# Editing a nanobody against a Chitinophagaceae ECF-type sigma factor sensor

The target, a sensor of ECF-type sigma factor from Chitinophagaceae: MKRILPFVILFTLSFAYSTQAQRSQSEKIEALKIAFLTERLQLTSSEAQQFWPVYQSYQNEVKGLRVDRKDGDILENEEKLLAIKKKYRPSFEKVIGADKTSRLYQAEKDFRTVLIKRLRNQRKN

The starting nanobody, numbered sequentially along its chain: QVKLEESGGGLVQAGGSLRLSCAASERPLGNYITAWFRQAPGAEREFVAVIRSSDGSTYYADSVKGRFTISRDNAKVTVYLQMNNLKREDTAVYFCAVFEFYTSGGQRIISEYWGQGTQVTVSS

The predicted pose of the binder on its target:
Amino acid sequence: MKRILPFVILFTLSFAYSTQAQRSQSEKIEALKIAFLTERLQLTSSEAQQFWPVYQSYQNEVKGLRVDRKDGDILENEEKLLAIKKKYRPSFEKVIGADKTSRLYQAEKDFRTVLIKRLRNQRKN
Amino acid sequence: QVKLEESGGGLVQAGGSLRLSCAASERPLGNYITAWFRQAPGAEREFVAVIRSSDGSTYYADSVKGRFTISRDNAKVTVYLQMNNLKREDTAVYFCAVFEFYTSGGQRIISEYWGQGTQVTVSS
């Protein structure tokens, strides 16, 4: 008990700081995604105004999947994600066209690489 | 290293106007995007407006569309946010950010730069 108590306090404080840092990172990550998609898709002002409401709806469904996800069910989660992407493809194509819709899916994959590099840079600070 | 300095914040009555400035210490070498974000007390940081450097294309959050205008000075690396018909809900710290896109070693890289923020307070 006496030797364990100092470790418990240190773990609790470290966990609290990590959680706060993750919240701050999450806000900046959303900003980075907006900037990345804005540049990658080369949307006109008119396209952007129509695209972002559709994109927000799509992201809300993806976030809903992540909240309900359970460990060890990777294939079911991938199937559900693909279904969401297929559901929204016609809506994206109506507002930005087929070519930019294909680039959207590739841009989301590329964004993971950007995110990994951002996390590495934060470790240097 | 690009450094950003916001200015133009202050106290204003509802219905009034303010113009924010975001001045960069140097022009980014690659394509870049300048954006405004804001954070109200107790809230998460939210997107306000963005302008792409290459062609001046813009996008606005629904909450500010028609009231705010983002623009740039081509001669200087400065971006403005004209805020008209201000509402109490617009009270926040406003941050500018620059996102620079380039390729190094065959990889796409984004550099991000953030200003310190400028306070906007809208009184009733």

All structures and binding outcomes here are computed predictions, not measurements.

## Trial 1: F101S

F101S was predicted to be strongly destabilizing for binding. In the binder's CDR3, F101 had rested against the target's helical residues A35, F36 and E39, and with serine the complex had no reliable pose. A small polar side chain probably left this largely nonpolar patch uncovered.

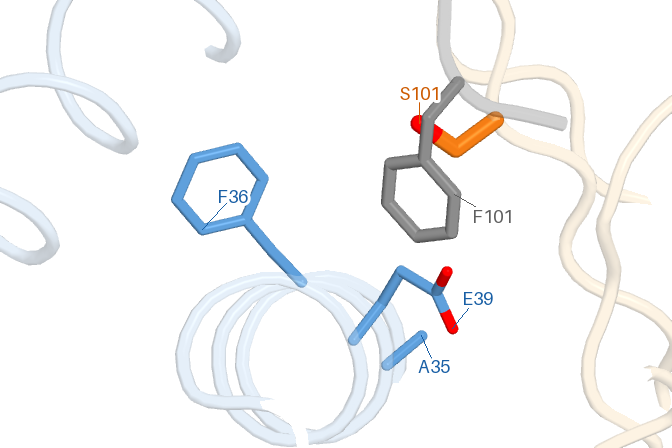
F101S beside target residues A35, F36 and E39, with the old side chain gray, the new one orange and the target's residues blue. Only one of the repeated predictions is pictured each time, with dashes for its possible hydrogen bonds; the text counts only contacts that most of the models share.

## Trial 2: E112F

The E112F edit severely compromised predicted affinity. The binder's E112, also in CDR3, had formed a salt bridge with target R118. Phenylalanine cannot supply that negative charge, which may be why no convincing complex emerged.

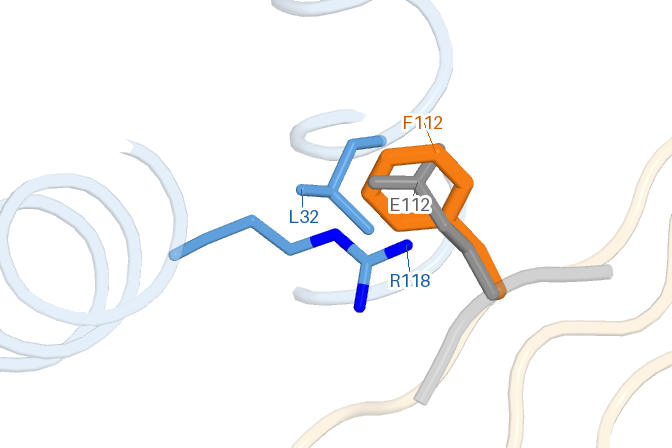
E112F with target residues L32 and R118.

## Trial 3: F101L

For F101L, the predicted binding outlook was strongly negative. Leucine kept the position hydrophobic, yet the binder's placement became uncertain. Covering the target's A35, F36 and E39 seemed to require a broad, flat ring as well.

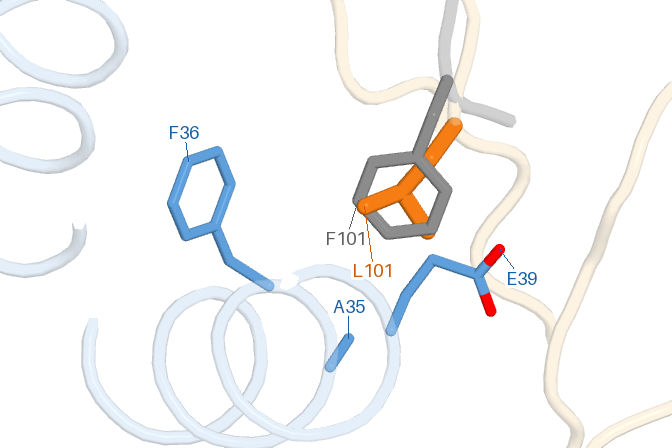
F101L with target residues A35, F36 and E39.

## Trial 4: S57W

With S57W, the binder's engagement with the target was expected to be badly impaired. S57 in CDR2 had only grazed the target's L43, T44 and S45. The tryptophan variant had no trustworthy pose, perhaps because so large a ring could not fit there.

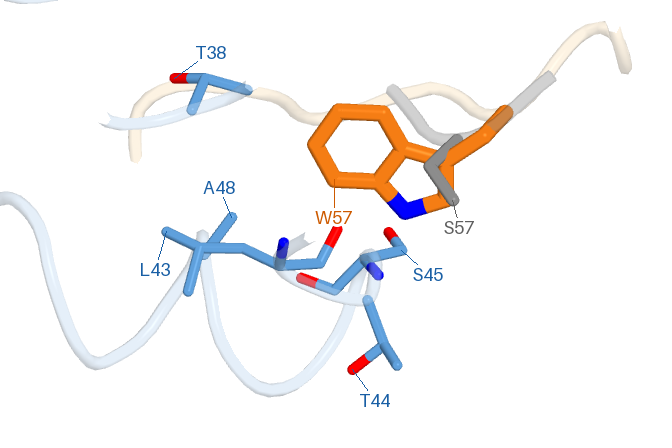
S57W with target residues T38, L43, T44, S45 and A48.

## Trial 5: S57N+F101M

S57N+F101M came out as destabilizing for binding in the prediction, and the starting sequence remained the best design so far. Asparagine enlarged a marginal CDR2 contact, while flexible methionine replaced the ring lying on target A35, F36 and E39. The pose was uncertain, and either edit could have been responsible.

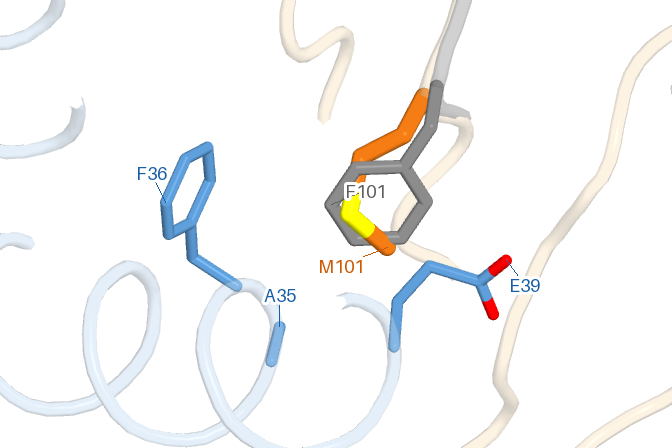
F101M with target residues A35, F36 and E39.

## Trial 6: N31R+S53G

N31R+S53G boosted predicted affinity and became the best design so far. N31 in CDR1 had brushed the target's E39, but arginine made no lasting contact despite its complementary charge. Position 53 in CDR2 had no consistent target contact before or after, and the binder's Q107 lost its hydrogen bond to target K117. These contacts did not explain the gain, and neither edit could be credited alone.

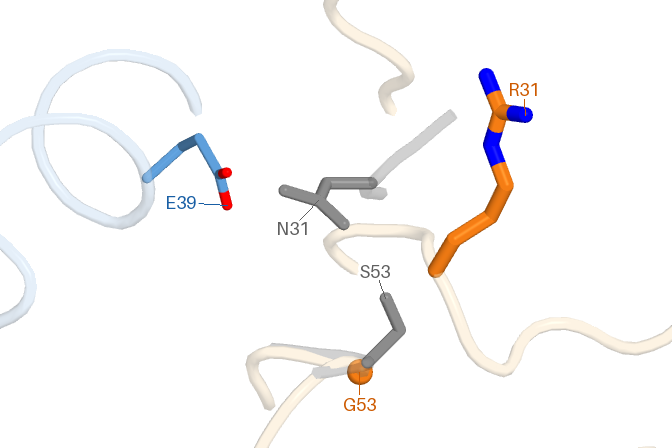
N31R+S53G with target residue E39.

## Trial 7: E112Y

The modelled outlook for E112Y was much poorer than for the best design so far. Tyrosine lay against the target's L32 and R118, as glutamate had, but the salt bridge to R118 was gone. Together with E112F, this suggested that aromatic packing could not substitute for the charge pair.

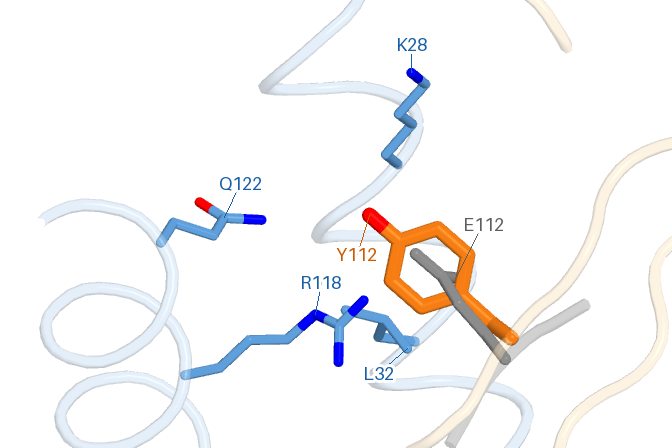
E112Y with target residues K28, L32, R118 and Q122.

## Trial 8: F99H

Once the binder took on F99H, its predicted engagement was enhanced, and the edit joined N31R+S53G in the best design so far. This CDR3 histidine touched the same target residues as phenylalanine: A31, L32 and A35.

Elsewhere, the binder's F37 gained contact with target I34, its F101 with L32, and its W114 with K28, while its E44 stopped packing against target E27. The smaller ring may have let neighboring side chains settle closer to the helix.

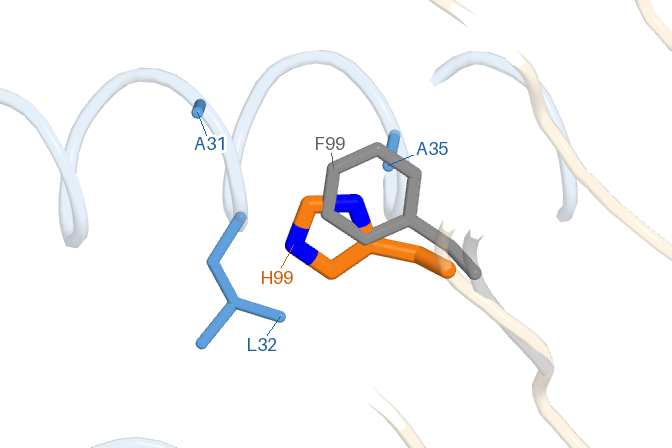
F99H with target residues A31, L32 and A35.

## Trial 9: F101Y

F101Y was computed to destabilize binding sharply. The binder's F101 now touched target L32 as well as A35, F36 and E39, and adding a single hydroxyl left no dependable pose. An aromatic ring alone was apparently insufficient, possibly because the site could not accommodate a polar tip.

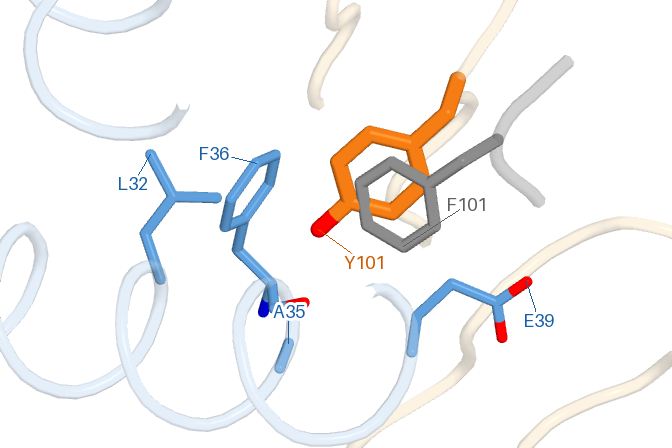
F101Y with target residues L32, A35, F36 and E39.

## Trial 10: I33F+Y59E

I33F+Y59E greatly compromised modelled affinity. I33 in CDR1 had nestled against the target's A35, T38 and E39, and Y59 in CDR2 against its A48, Q49 and W52. The variant could not be placed with confidence. Crowding at the first site or swapping a ring for a charge at the second could each have contributed.

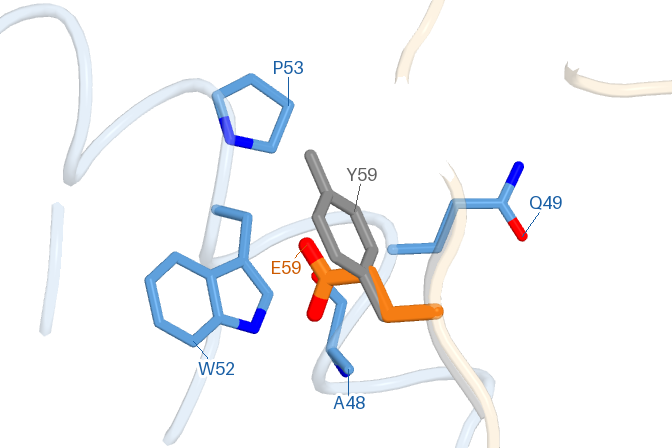
Y59E laid onto the earlier design's pose, with target residues A48, Q49, W52 and P53.

## Trial 11: Y59I

Y59I had a strongly negative predicted outlook. This time position 59 changed alone and stayed uncharged, but again no clear pose emerged. Short, branched isoleucine probably could not span the target's A48, Q49 and W52 as tyrosine had.

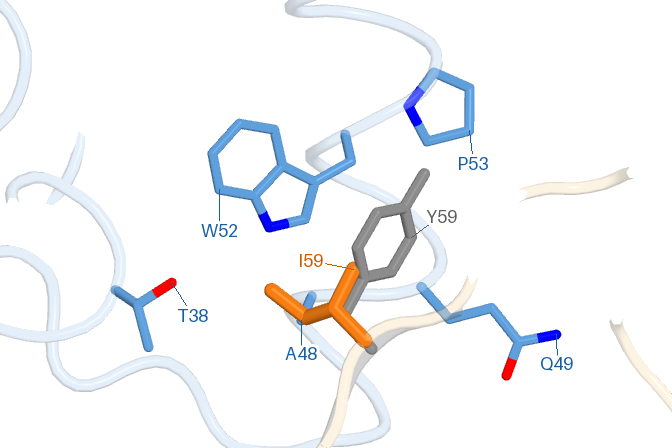
Y59I laid onto the earlier design's pose, with target residues T38, A48, Q49, W52 and P53.

## Trial 12: R52G

With R52G in place, engagement was expected to fall steeply. R52 in CDR2 had hydrogen-bonded to the backbone of target T38 and L43 and leaned on Q42, where a helix gives way to a loop. Glycine has no side chain to make those bonds, a likely reason the binding arrangement became uncertain.

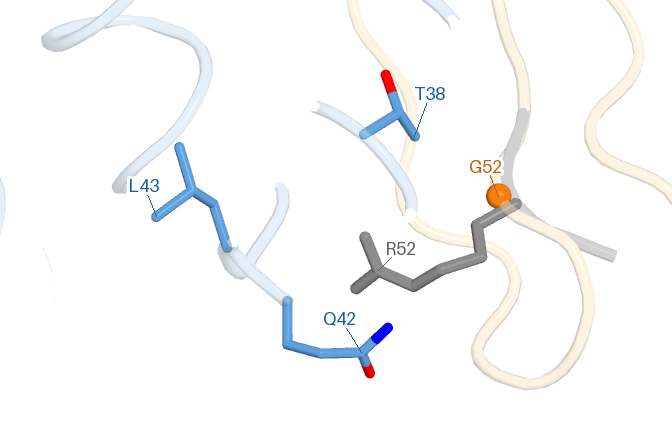
R52G laid onto the earlier design's pose, with target residues T38, Q42 and L43.

## Trial 13: F101L+R108K

The prediction for F101L+R108K was a large destabilization of binding, with no settled pose. R108 in CDR3 had sat near the target's like-charged R40, and lysine kept that positive charge. Leucine again removed the ring from target L32, A35, F36 and E39. Since F101L had been costly by itself, the effect of R108K remained unclear.

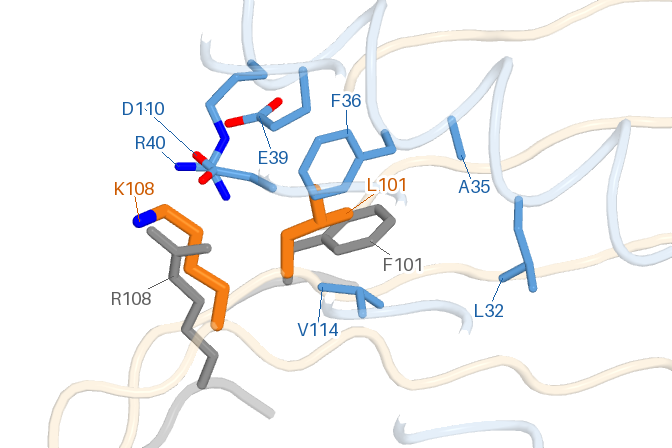
F101L+R108K with target residues L32, A35, F36, E39, R40, D110 and V114.

## Trial 14: R52S+F101M

R52S+F101M cut predicted affinity heavily and gave no credible pose. Serine was probably too short to reach the backbone of target T38 and L43, while methionine lacked the flat face that had covered the target's L32, A35, F36 and E39. Their effects could not be separated.

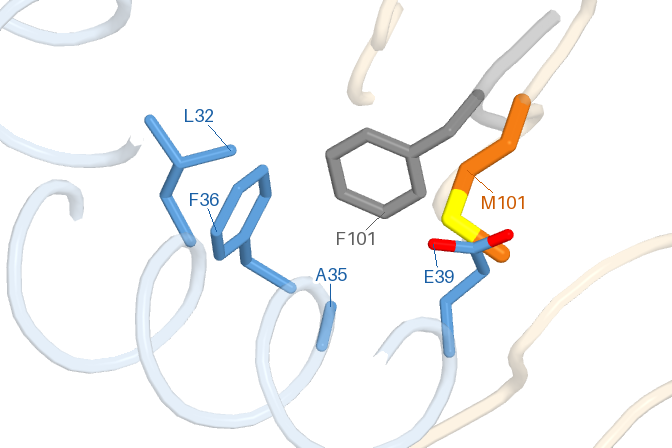
F101M laid onto the earlier design's pose, with target residues L32, A35, F36 and E39.

## Trial 15: T58R+F101Q

For T58R+F101Q, the computed outlook was very unfavorable, and the pose was unresolved. T58 in CDR2 had made a backbone hydrogen bond to target S45, which bulky arginine might have disturbed. Glutamine put a polar amide on the patch around target F36, in keeping with earlier losses at binder position 101, though neither edit was tested alone.

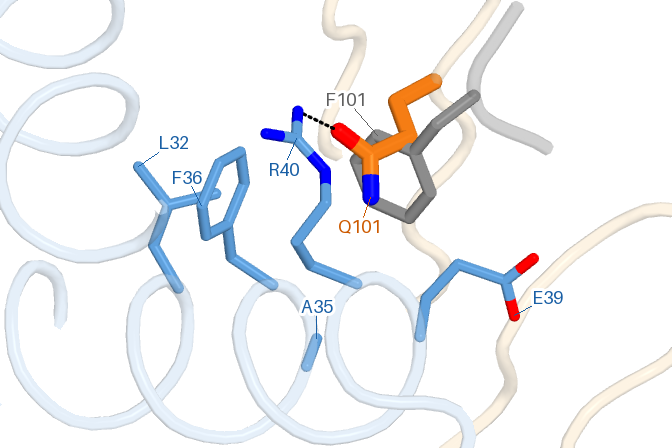
F101Q with target residues L32, A35, F36, E39 and R40.

## Trial 16: I110V

When the binder took on I110V, its expected engagement improved, making this the best design so far. Just before the edit, I110 in CDR3 had touched only the target's V114, whereas valine reached both V114 and L32. The binder's R108 also gained a salt bridge with target E39. Trimming one carbon may have let the loop sit more snugly.

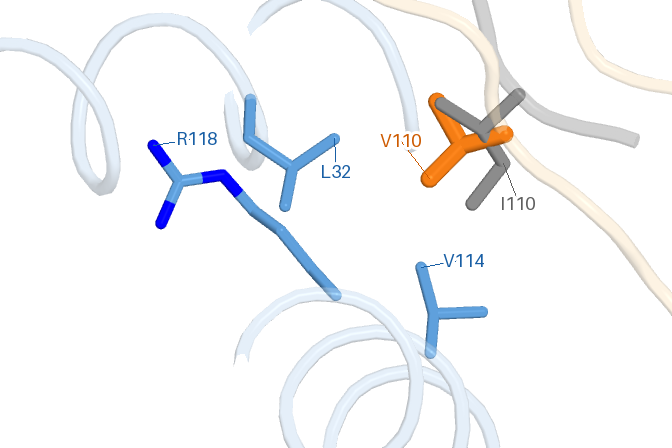
I110V with target residues L32, V114 and R118.

## Trial 17: F101Y+E112T

F101Y+E112T was predicted to be highly destabilizing for binding and was not kept. It repeated the added hydroxyl beside target L32, A35, F36 and E39, and removed the charge that had paired with target R118. No reliable pose emerged, and either change might have been enough.

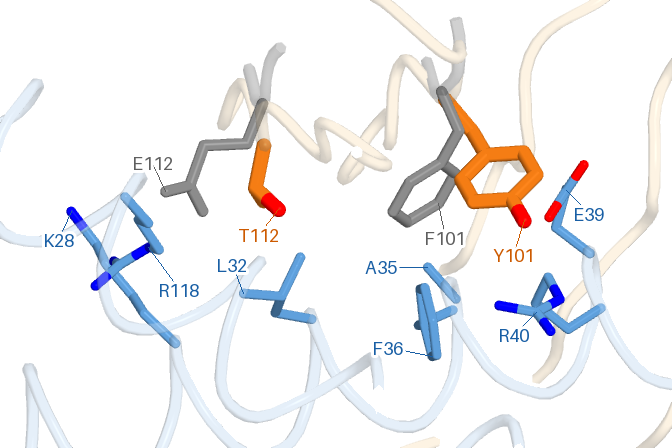
F101Y+E112T laid onto the earlier design's pose, with target residues K28, L32, A35, F36, E39, R40 and R118.

## The resulting design

The best design overall carried N31R+S53G+F99H+I110V: QVKLEESGGGLVQAGGSLRLSCAASERPLGRYITAWFRQAPGAEREFVAVIRGSDGSTYYADSVKGRFTISRDNAKVTVYLQMNNLKREDTAVYFCAVHEFYTSGGQRIVSEYWGQGTQVTVSS

It was predicted to bind far better than the starting nanobody, although its modelled interface was only moderately confident.

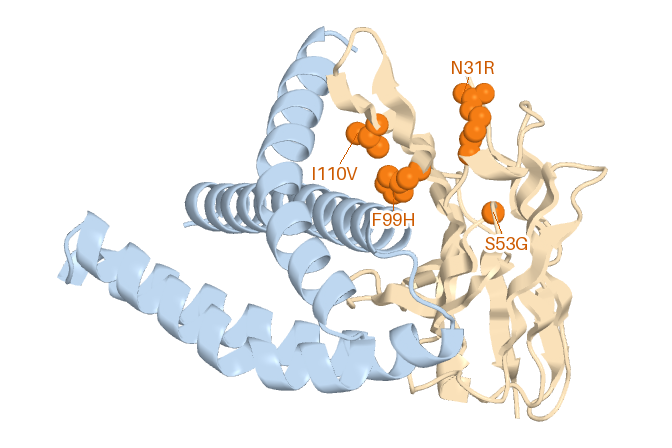
The whole final complex, with the target pale blue, the binder pale orange and the side chains that differ from the start as orange spheres.

## What this target wants from a binder

The predictions favored phenylalanine at binder position 101, covering target L32, A35, F36 and E39. They also favored arginine at 52 for the backbone of target T38 and L43, tyrosine at 59 against target A48, Q49 and W52, and glutamate at 112 opposite target R118. Every variant that altered one of these four was predicted to bind less well.

Around target L32, the models preferred slightly smaller side chains: histidine at binder position 99 and valine at 110. N31R+S53G was favored as a pair, for reasons that remained unclear. The binder's I33, T58 and R108 also contacted the target, but changed only alongside other edits, so their requirements were less certain. The same caution applied to framework contacts such as the binder's F37, F47 and W114, which were never edited.

The predictions argued against tryptophan at binder position 57, against trading the charge at 112 for a ring, and against shortening the side chains at 52 or 59. At 101, they disfavored even substitutes as similar as leucine and tyrosine.